# Fitting a helical minibinder to the phosphatase PhoE

This site on the broad specificity phosphatase PhoE from Micromonosporaceae mixes two kinds of chemistry. A helix presents valine and leucines flanked by arginines, while neighbouring loops offer another arginine, a proline and exposed backbone. A binder has to cover the greasy surface while accommodating the polar groups around it.

Target sequence: MTAVQGERVIVVRHAMPAVDPDVPSEQWQLAQESRVAARLLRLHVCHPAYYVASTEPKAAQTMQEIAGAQRVVRDAGLAEVHRPHVWFTDEGYHSAALAYARGECPEGWEPRDQVIERFDAAVVRHAAAAAAQNRTLVMGTHGLAPTVWMASRYQLATDPARFWADLRFPDIVEIDLRASTVSCLTH

Starting minibinder, 67 residues: SSEEDRRESARDLAMAIELLIIILAFLKRKSDEGDDDISDDHREQGKEIIELIFRLLESILARLVSI

The predicted pose of the binder on its target:
Amino acid sequence: MTAVQGERVIVVRHAMPAVDPDVPSEQWQLAQESRVAARLLRLHVCHPAYYVASTEPKAAQTMQEIAGAQRVVRDAGLAEVHRPHVWFTDEGYHSAALAYARGECPEGWEPRDQVIERFDAAVVRHAAAAAAQNRTLVMGTHGLAPTVWMASRYQLATDPARFWADLRFPDIVEIDLRASTVSCLTH
Amino acid sequence: SSEEDRRESARDLAMAIELLIIILAFLKRKSDEGDDDISDDHREQGKEIIELIFRLLESILARLVSI
Repeated sequence: MTAVQGERVIVVRHAMPAVDPDVPSEQWQLAQESRVAARLLRLHVCHPAYYVASTEPKAAQTMQEIAGAQRVVRDAGLAEVHRPHVWFTDEGYHSAALAYARGECPEGWEPRDQVIERFDAAVVRHAAAAAAQNRTLVMGTHGLAPTVWMASRYQLATDPARFWADLRFPDIVEIDLRASTVSCLTH
Repeated sequence: SSEEDRRESARDLAMAIELLIIILAFLKRKSDEGDDDISDDHREQGKEIIELIFRLLESILARLVSI
């Protein structure tokens, strides 16, 4: 999907959440101290903008800090890769996510094709809405789901596992729809 | 404890670095565009962010000095 109004899509990885071991990670809130980093991303948003975010609180709250008083639409299609609630060390999660980005599917993890399909459908839906309003699409999401979606649709500068590993909290990835190029904020 | 203070200082430093990276990426993009005219809104946002980074750095220094 290349043509169209809205020549750019901005993909935002949420800022650092408040980690709570007693709560599933899908329910974690954006850390209070991370709100300034989220707000800083305003420097990189093209106006006028159309804002949509994952329904997970940390991503929605990151996007609301960027949007200020403006409406942020929520869409579960932008959620992170679903996976079982198991205790991960940071190293354990990192290893599992790398394997997933390479094409493996750890037991209980959402299949890649399903992630790509739902994410793409959400992008198509909101890109059309943003274009109808003559606005730049800005999407608040996570690390792994957008990585596998982008790898399925675009040429990345690195392999998907490296791309995911290099993302920051928060981060921005810009997609130029006409050129079909993906560029990272920090590279 | 002293270890907790070091971990908190490390987190503050990491936050300051992430903010600095975002600012530097913005400045690089403006330089790459070949037009150095920065809007009043962007200039004001940059000032606010620099002040936040300064406060974070002051917080880190205060903790390090207090031992």

On the binder's first helix, Leu19, Ile22, Ile23 and Phe26 lie along the target helix from Val36 to His44, while Glu18 and Ile21 meet target Arg168. The second helix adds Ile49 and Leu52 against target Leu40 and Val36, respectively.

Each mutant is built on the best design so far, the incumbent, and compared with it. However plausible, all structures and binding effects here are computed predictions, not measurements.

## I49G

Binder Ile49, which rests against target Leu40, becomes glycine. Predicted binding is much stronger, and the mutant becomes the incumbent.

Gly49 only grazes target Val36 and Leu40, but binder Glu18 now reaches target Phe169 and Pro170, and binder His42 meets target Leu43. Glycine usually costs helix stability, so the gain suggests that isoleucine's bulk keeps the binder from settling into place.

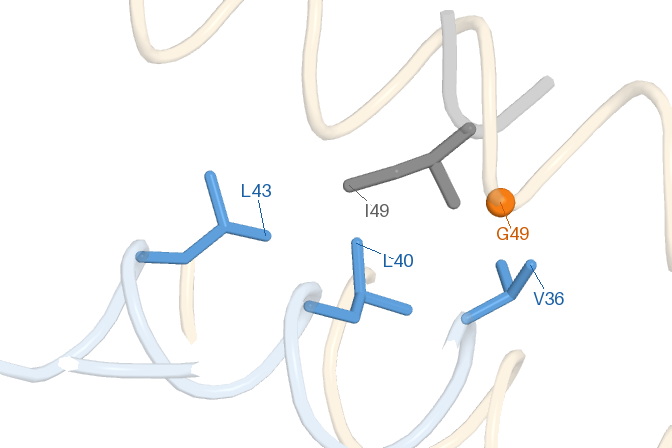
I49G beside target Val36, Leu40 and Leu43, with the old side chain gray, the new residue orange and target residues blue. Dashes in these pictures mark polar contacts in a single prediction; some don't hold up in repeat predictions, and the text doesn't count them.

## E18Y

Tyrosine replaces binder Glu18, which forms a salt bridge with target Arg168 and touches Phe169 and Pro170. The mutation is predicted to weaken binding greatly, and the incumbent stays.

The mutant cannot be placed reliably on the target. One possible explanation is that an aromatic ring is too bulky for the space beside this loop.

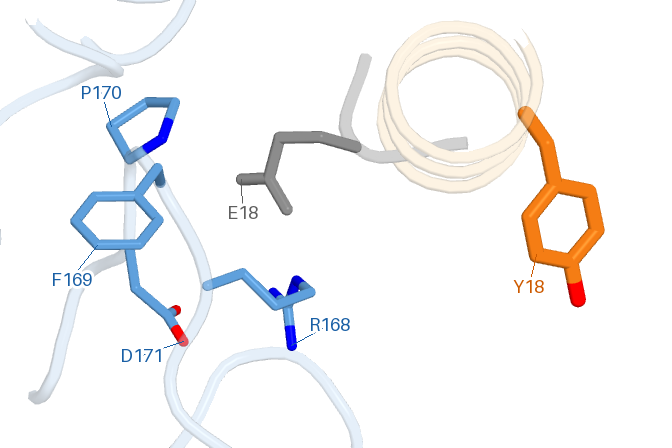
E18Y laid onto the earlier design's pose, near target Arg168, Phe169, Pro170 and Asp171.

## I23V and R29Q

Binder Ile23, in contact with target Leu40, shortens to valine. Binder Arg29, which just brushes target His44 and Glu174, becomes glutamine. Predicted binding is much weaker, so neither is kept.

No dependable bound arrangement emerges. Thinner hydrophobic cover over target Leu40 or the loss of a positive charge near Glu174 could each contribute.

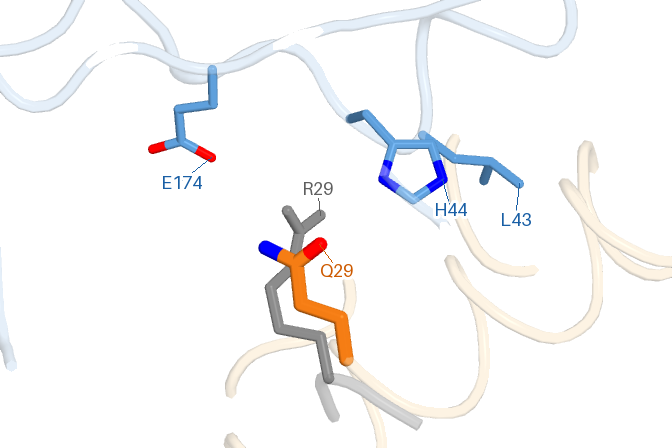
R29Q superimposed on the earlier design's pose, with target Leu43, His44 and Glu174.

## I21E and I22Y

Glutamate replaces binder Ile21, which touches target Arg168 and Leu185. Tyrosine replaces binder Ile22, which lies against target Leu40 and Leu41 and hydrogen-bonds through its backbone to His44. The pair is predicted to weaken binding and is set aside.

Glu21 forms a salt bridge with target Arg168. Tyr22 keeps the old contacts, adds target Thr186 and hydrogen-bonds to the Pro170 backbone. However, binder Glu18 and Ala25 lose packing against the target loops, so the new polar bonds may not repay a poorer fit.

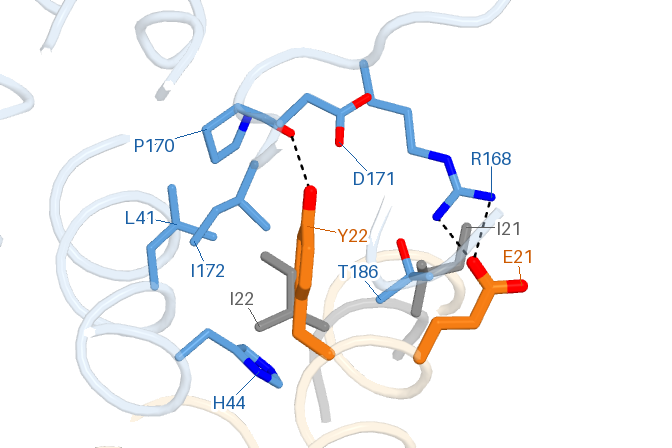
I22Y and I21E among target Leu41, His44, Arg168, Pro170 and Thr186.

## Q45L

Gln45, on the binder's second helix, leans on target Arg42 and changes to leucine. Predicted binding is stronger, and Q45L joins I49G in the incumbent.

Leu45 contacts target Arg39, Arg42 and Leu43. Arginine has a hydrocarbon stem beneath its charged tip, so leucine probably finds a largely nonpolar surface here. Elsewhere, binder Leu19 regains target Val36, binder Ala25 shifts from target Leu185 to Thr186, and binder Glu18 leaves target Phe169 and Pro170.

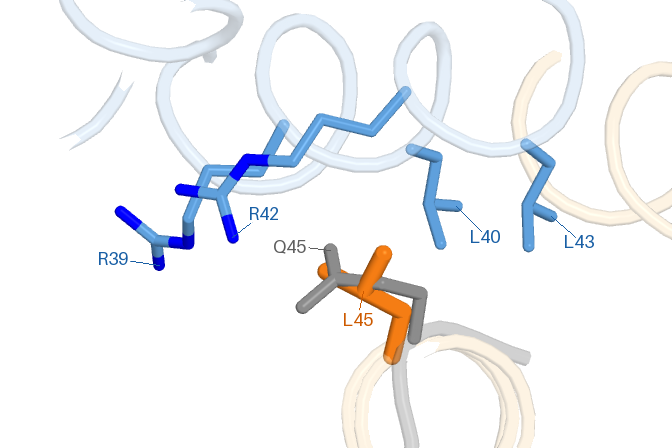
Q45L with target Arg39, Leu40, Arg42 and Leu43.

## I22K and L45V

Binder Ile22, seated on target Leu40 and Leu41, becomes lysine, while binder Leu45, spanning target Arg39, Arg42 and Leu43, becomes valine. Together they are predicted to weaken binding sharply, and the incumbent stands.

The mutant has no convincing position on the target. Burying lysine's charge among leucines is probably costly, and valine has less reach than leucine, but the two effects cannot be separated.

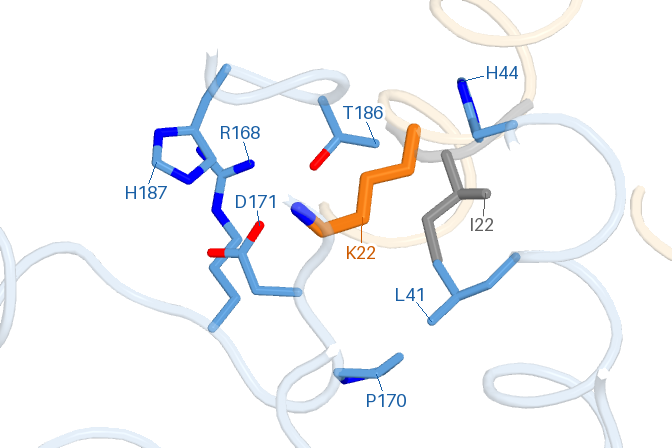
I22K overlaid on the earlier design's pose, near target Leu41, His44, Pro170 and Thr186.

## A25E and L52M

Binder Ala25, next to target Thr186, becomes glutamate, and binder Leu52, on target Val36, becomes methionine. Predicted binding is essentially unchanged, so the incumbent remains.

Both new residues keep the same partners, and binder Met15 picks up target Ser34. These positions seem to have room for longer, flexible side chains without profiting from them.

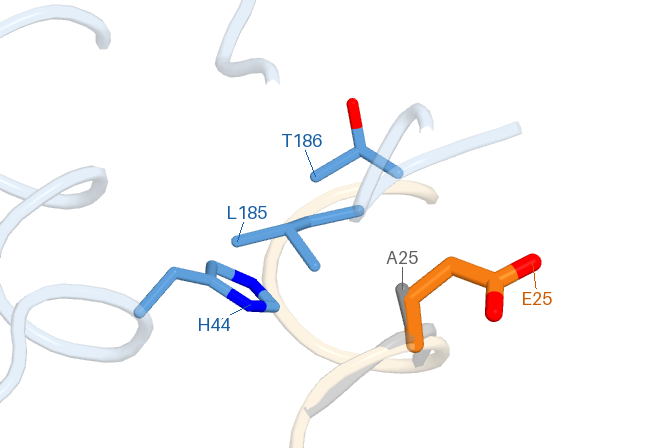
A25E beside target His44, Leu185 and Thr186.

## I21W and G49I

Tryptophan replaces binder Ile21, now against target Arg168 and Thr186. Binder Gly49, scarcely in contact with target Val36 and Leu40, reverts to isoleucine. Predicted binding is far weaker, and both are dropped.

The complex is too uncertain to assign contacts. Restored bulk at position 49 is a likely contributor, given the I49G result, though tryptophan may add a penalty of its own.

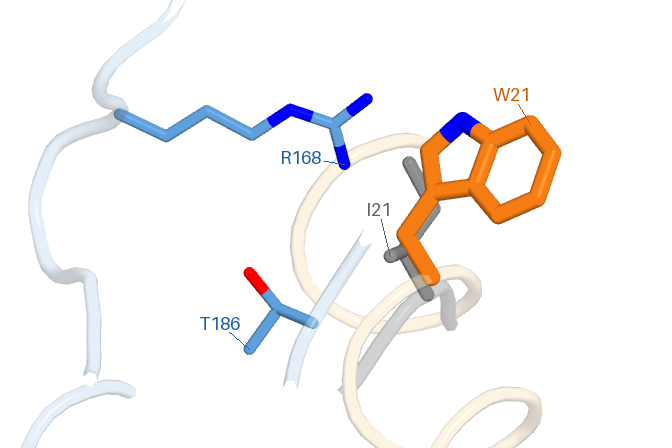
I21W with target Arg168 and Thr186.

## I21W and I22Y

Binder Ile21, touching target Arg168 and Thr186, becomes tryptophan, and binder Ile22, on target Leu40 and Leu41, becomes tyrosine. This combination is predicted to weaken binding greatly, leaving the incumbent in place.

Trp21 hydrogen-bonds to the backbone of target Leu185 but gives up Arg168. Tyr22 adds target Leu185 and Thr186 and again bonds to the Pro170 backbone. Meanwhile, binder Leu19 loses target Val36, and binder Ala25 loses target Thr186. Two adjacent rings may push the first helix out of its preferred seat.

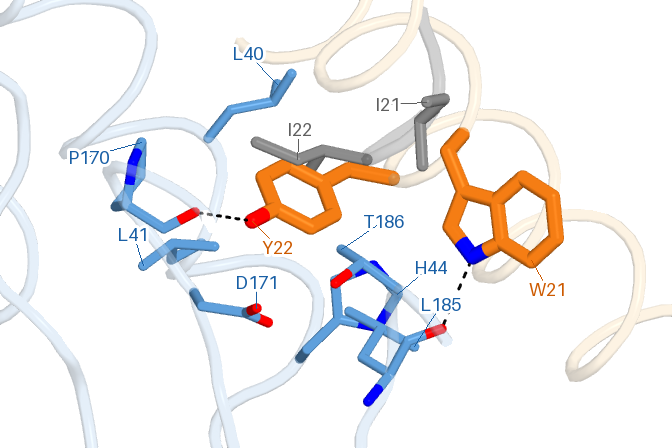
I22Y and I21W among target Leu40, Leu41, Pro170, Leu185 and Thr186.

## H42I and R63I

Isoleucine replaces both binder His42, which touches target Leu43, and binder Arg63, which has no lasting target contact. Predicted binding is much weaker, and neither carries forward.

Ile42 still meets target Leu43. Binder Arg29 gains a salt bridge with target Glu174 but also approaches the positive target Arg8, and contacts with target Val36 and Thr186 are lost. These shifts do not clearly explain so large a drop. Replacing two polar residues might also disturb the binder itself.

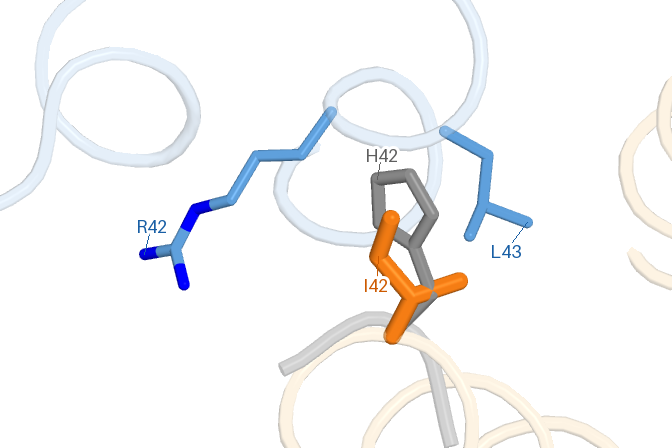
H42I next to target Arg42 and Leu43.

## F26L

Binder Phe26, whose ring rests on target Leu43, becomes leucine. The mutation is predicted to weaken binding severely, so phenylalanine stays.

Leu26 touches target Leu40, Leu43 and Leu185, and binder Glu18 bonds to the target Phe169 backbone. Yet binder Leu19 loses target Val36 and Leu40, and binder Ile22 loses its backbone hydrogen bond to target His44. The ring apparently holds the helix in a position that supports these central contacts.

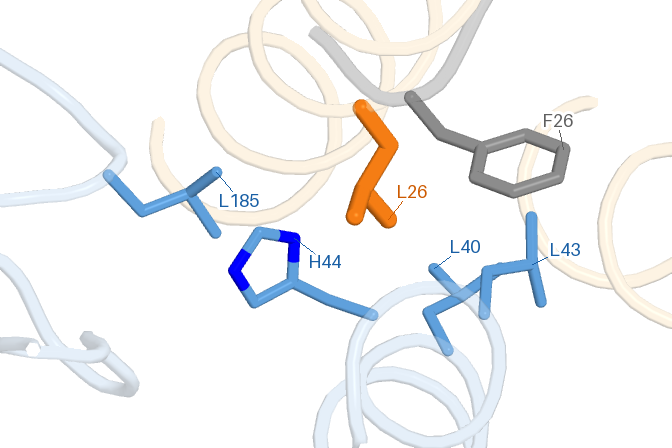
F26L with target Leu40, Leu43, His44 and Leu185.

## I21R and H42D

Binder Ile21, against target Arg168 and Thr186, becomes arginine, and binder His42, against target Leu43, becomes aspartate. Predicted binding is stronger, and both mutations enter the incumbent.

Each new residue retains those partners, and binder Met15 gains target Ser34. The contacts do not readily explain the result, since Arg21 brings a like charge close to target Arg168. Asp42 may complement the arginine-bearing target helix, but neither mutation can be credited alone.

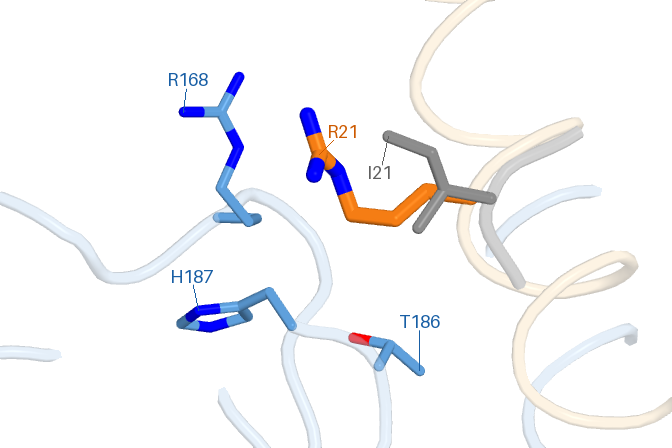
I21R near target Arg168, Thr186 and His187.

## R43N

Arg43, on the binder's second helix, makes no persistent contact with the target and changes to asparagine. Predicted binding stays about level, and the incumbent is retained.

Asn43 likewise has no steady partner on the target, which probably accounts for the indifference.

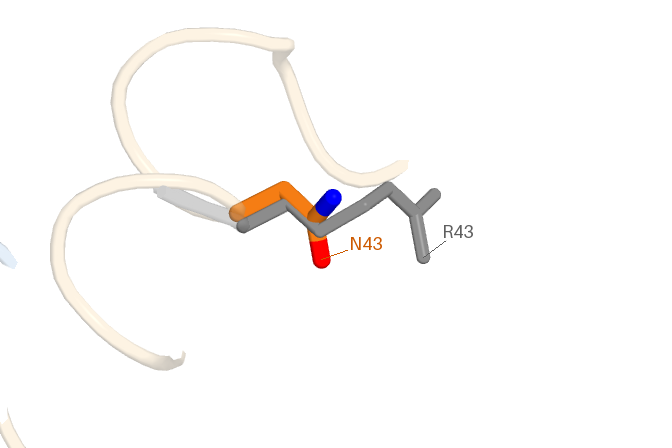
R43N, with no target residue close enough to be drawn.

## L19A and I22F

Binder Leu19, covering target Val36, Ala37 and Leu40, shrinks to alanine. Binder Ile22, now touching target Leu40, Leu41 and Pro170, grows to phenylalanine. Predicted binding is weaker, and the pair is discarded.

Ala19 hardly reaches target Leu40. Phe22 keeps the old partners and adds target Thr186, which binder Arg21 loses. Extra bulk toward the loop seems unable to make up for uncovering the target helix.

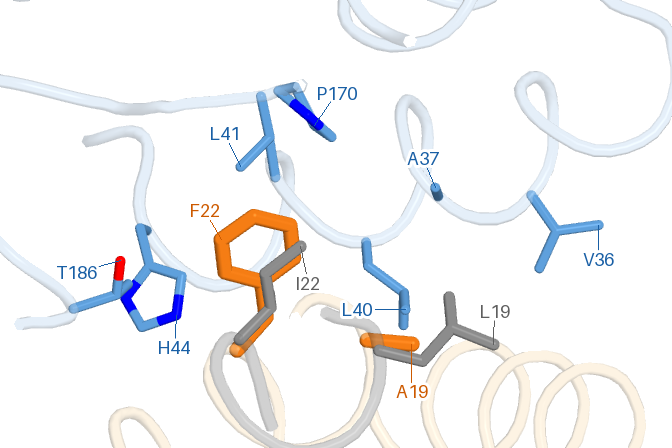
I22F and L19A with target Val36, Ala37, Leu40, Leu41 and Pro170.

## R21Q and L52Y

Glutamine replaces binder Arg21, beside target Arg168 and Thr186, and tyrosine replaces binder Leu52, on target Val36. There is little change in predicted binding, so neither is adopted.

Gln21 hydrogen-bonds to target Arg168, while Tyr52 keeps target Val36 and bonds to the Glu33 backbone. Binder Met15 and Glu48 lose their contacts with target Ser34 and Val36, respectively. The new hydrogen bonds may do little more than replace bonds to water.

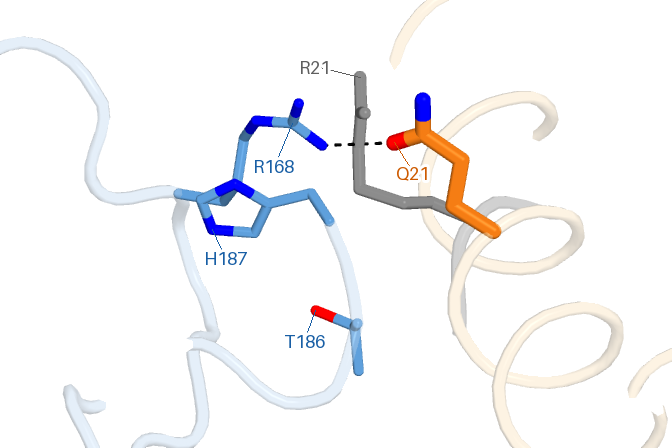
R21Q beside target Arg168, Thr186 and His187.

## L19F

Binder Leu19, lying across target Val36, Ala37 and Leu40, becomes phenylalanine. The mutation is predicted to weaken binding, and leucine is kept.

Phe19 touches the same residues, and binder Arg21 gains hydrogen bonds to target Thr186. However, binder Met15 parts from target Ser34, and binder Glu48 from target Val36. The flat, larger ring probably fits this surface less closely than leucine does.

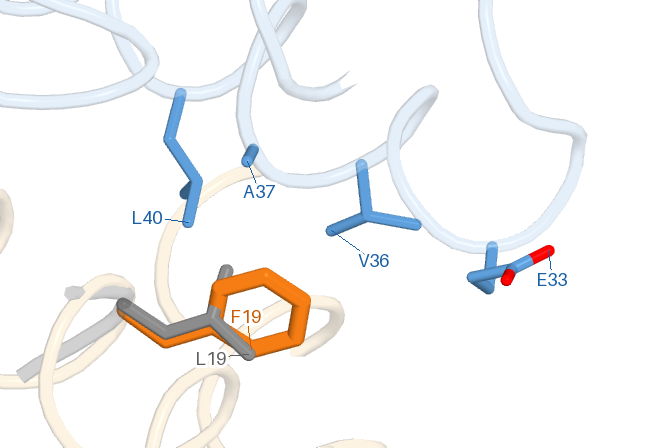
L19F with target Glu33, Val36, Ala37 and Leu40.

## E18Q and D42E

Binder Glu18, salt-bridged to target Arg168, becomes glutamine, and binder Asp42, on target Leu43, lengthens to glutamate. Predicted binding is about the same, and the incumbent holds.

Gln18 stays against target Arg168 and hydrogen-bonds to Asp171 and the Pro170 backbone. Glu42 keeps target Leu43, while contacts elsewhere with target Ser34, Val36 and Thr186 lapse. The salt bridge thus appears replaceable when a similarly sized polar residue finds other partners.

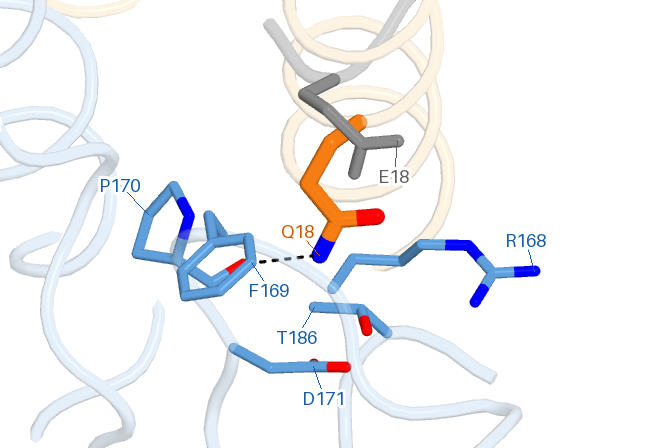
E18Q among target Arg168, Phe169, Pro170 and Asp171.

## The resulting design and what the predictions favor

The best design overall carries I21R, H42D, Q45L and I49G, and its predicted binding is much stronger than that of the starting design. Its interface is modelled with confidence.

Final sequence: SSEEDRRESARDLAMAIELLRIILAFLKRKSDEGDDDISDDDRELGKEGIELIFRLLESILARLVSI

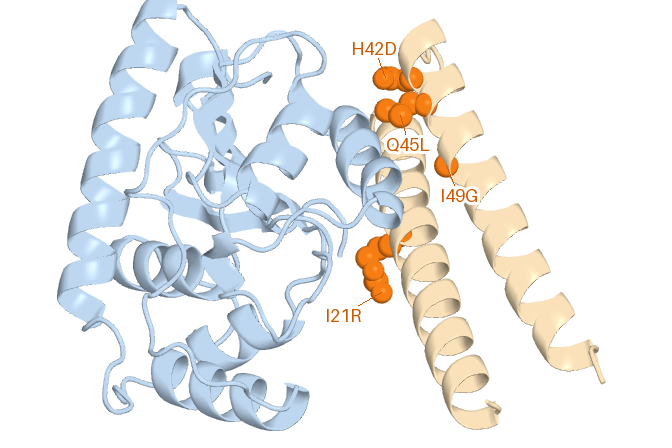
The whole final complex, with the target pale blue, the binder pale orange and side chains that differ from the start as orange spheres.

The predictions favor a closely fitted hydrophobic face over target Val36, Leu40, Leu41 and Leu43, supplied by binder Leu19, Ile22, Ile23 and Phe26. Single mutations support Leu19 and Phe26, whereas the evidence for the two isoleucines comes only from paired changes. On the binder's second helix, glycine is strongly preferred to isoleucine at 49, and leucine at 45 suits the stems of target Arg39 and Arg42.

Around this core, the predictions favor polar binder residues: glutamate or glutamine at 18, arginine or glutamine at 21, and an acidic side chain at 42. Binder Arg29 hydrogen-bonds to target His44 and the Leu43 backbone, and binder Glu48 pairs with target Arg39. Binder positions 25, 43 and 52 appear tolerant of the substitutions tried.

The predictions argue against bulk at 49, aromatic rings at 18 or 19, and trading the ring at 26 for leucine. Paired mutants also caution against tryptophan at 21 and against lysine or aromatics at 22. Added contacts at the rim are best avoided when they cost the fit along the target's hydrophobic helix.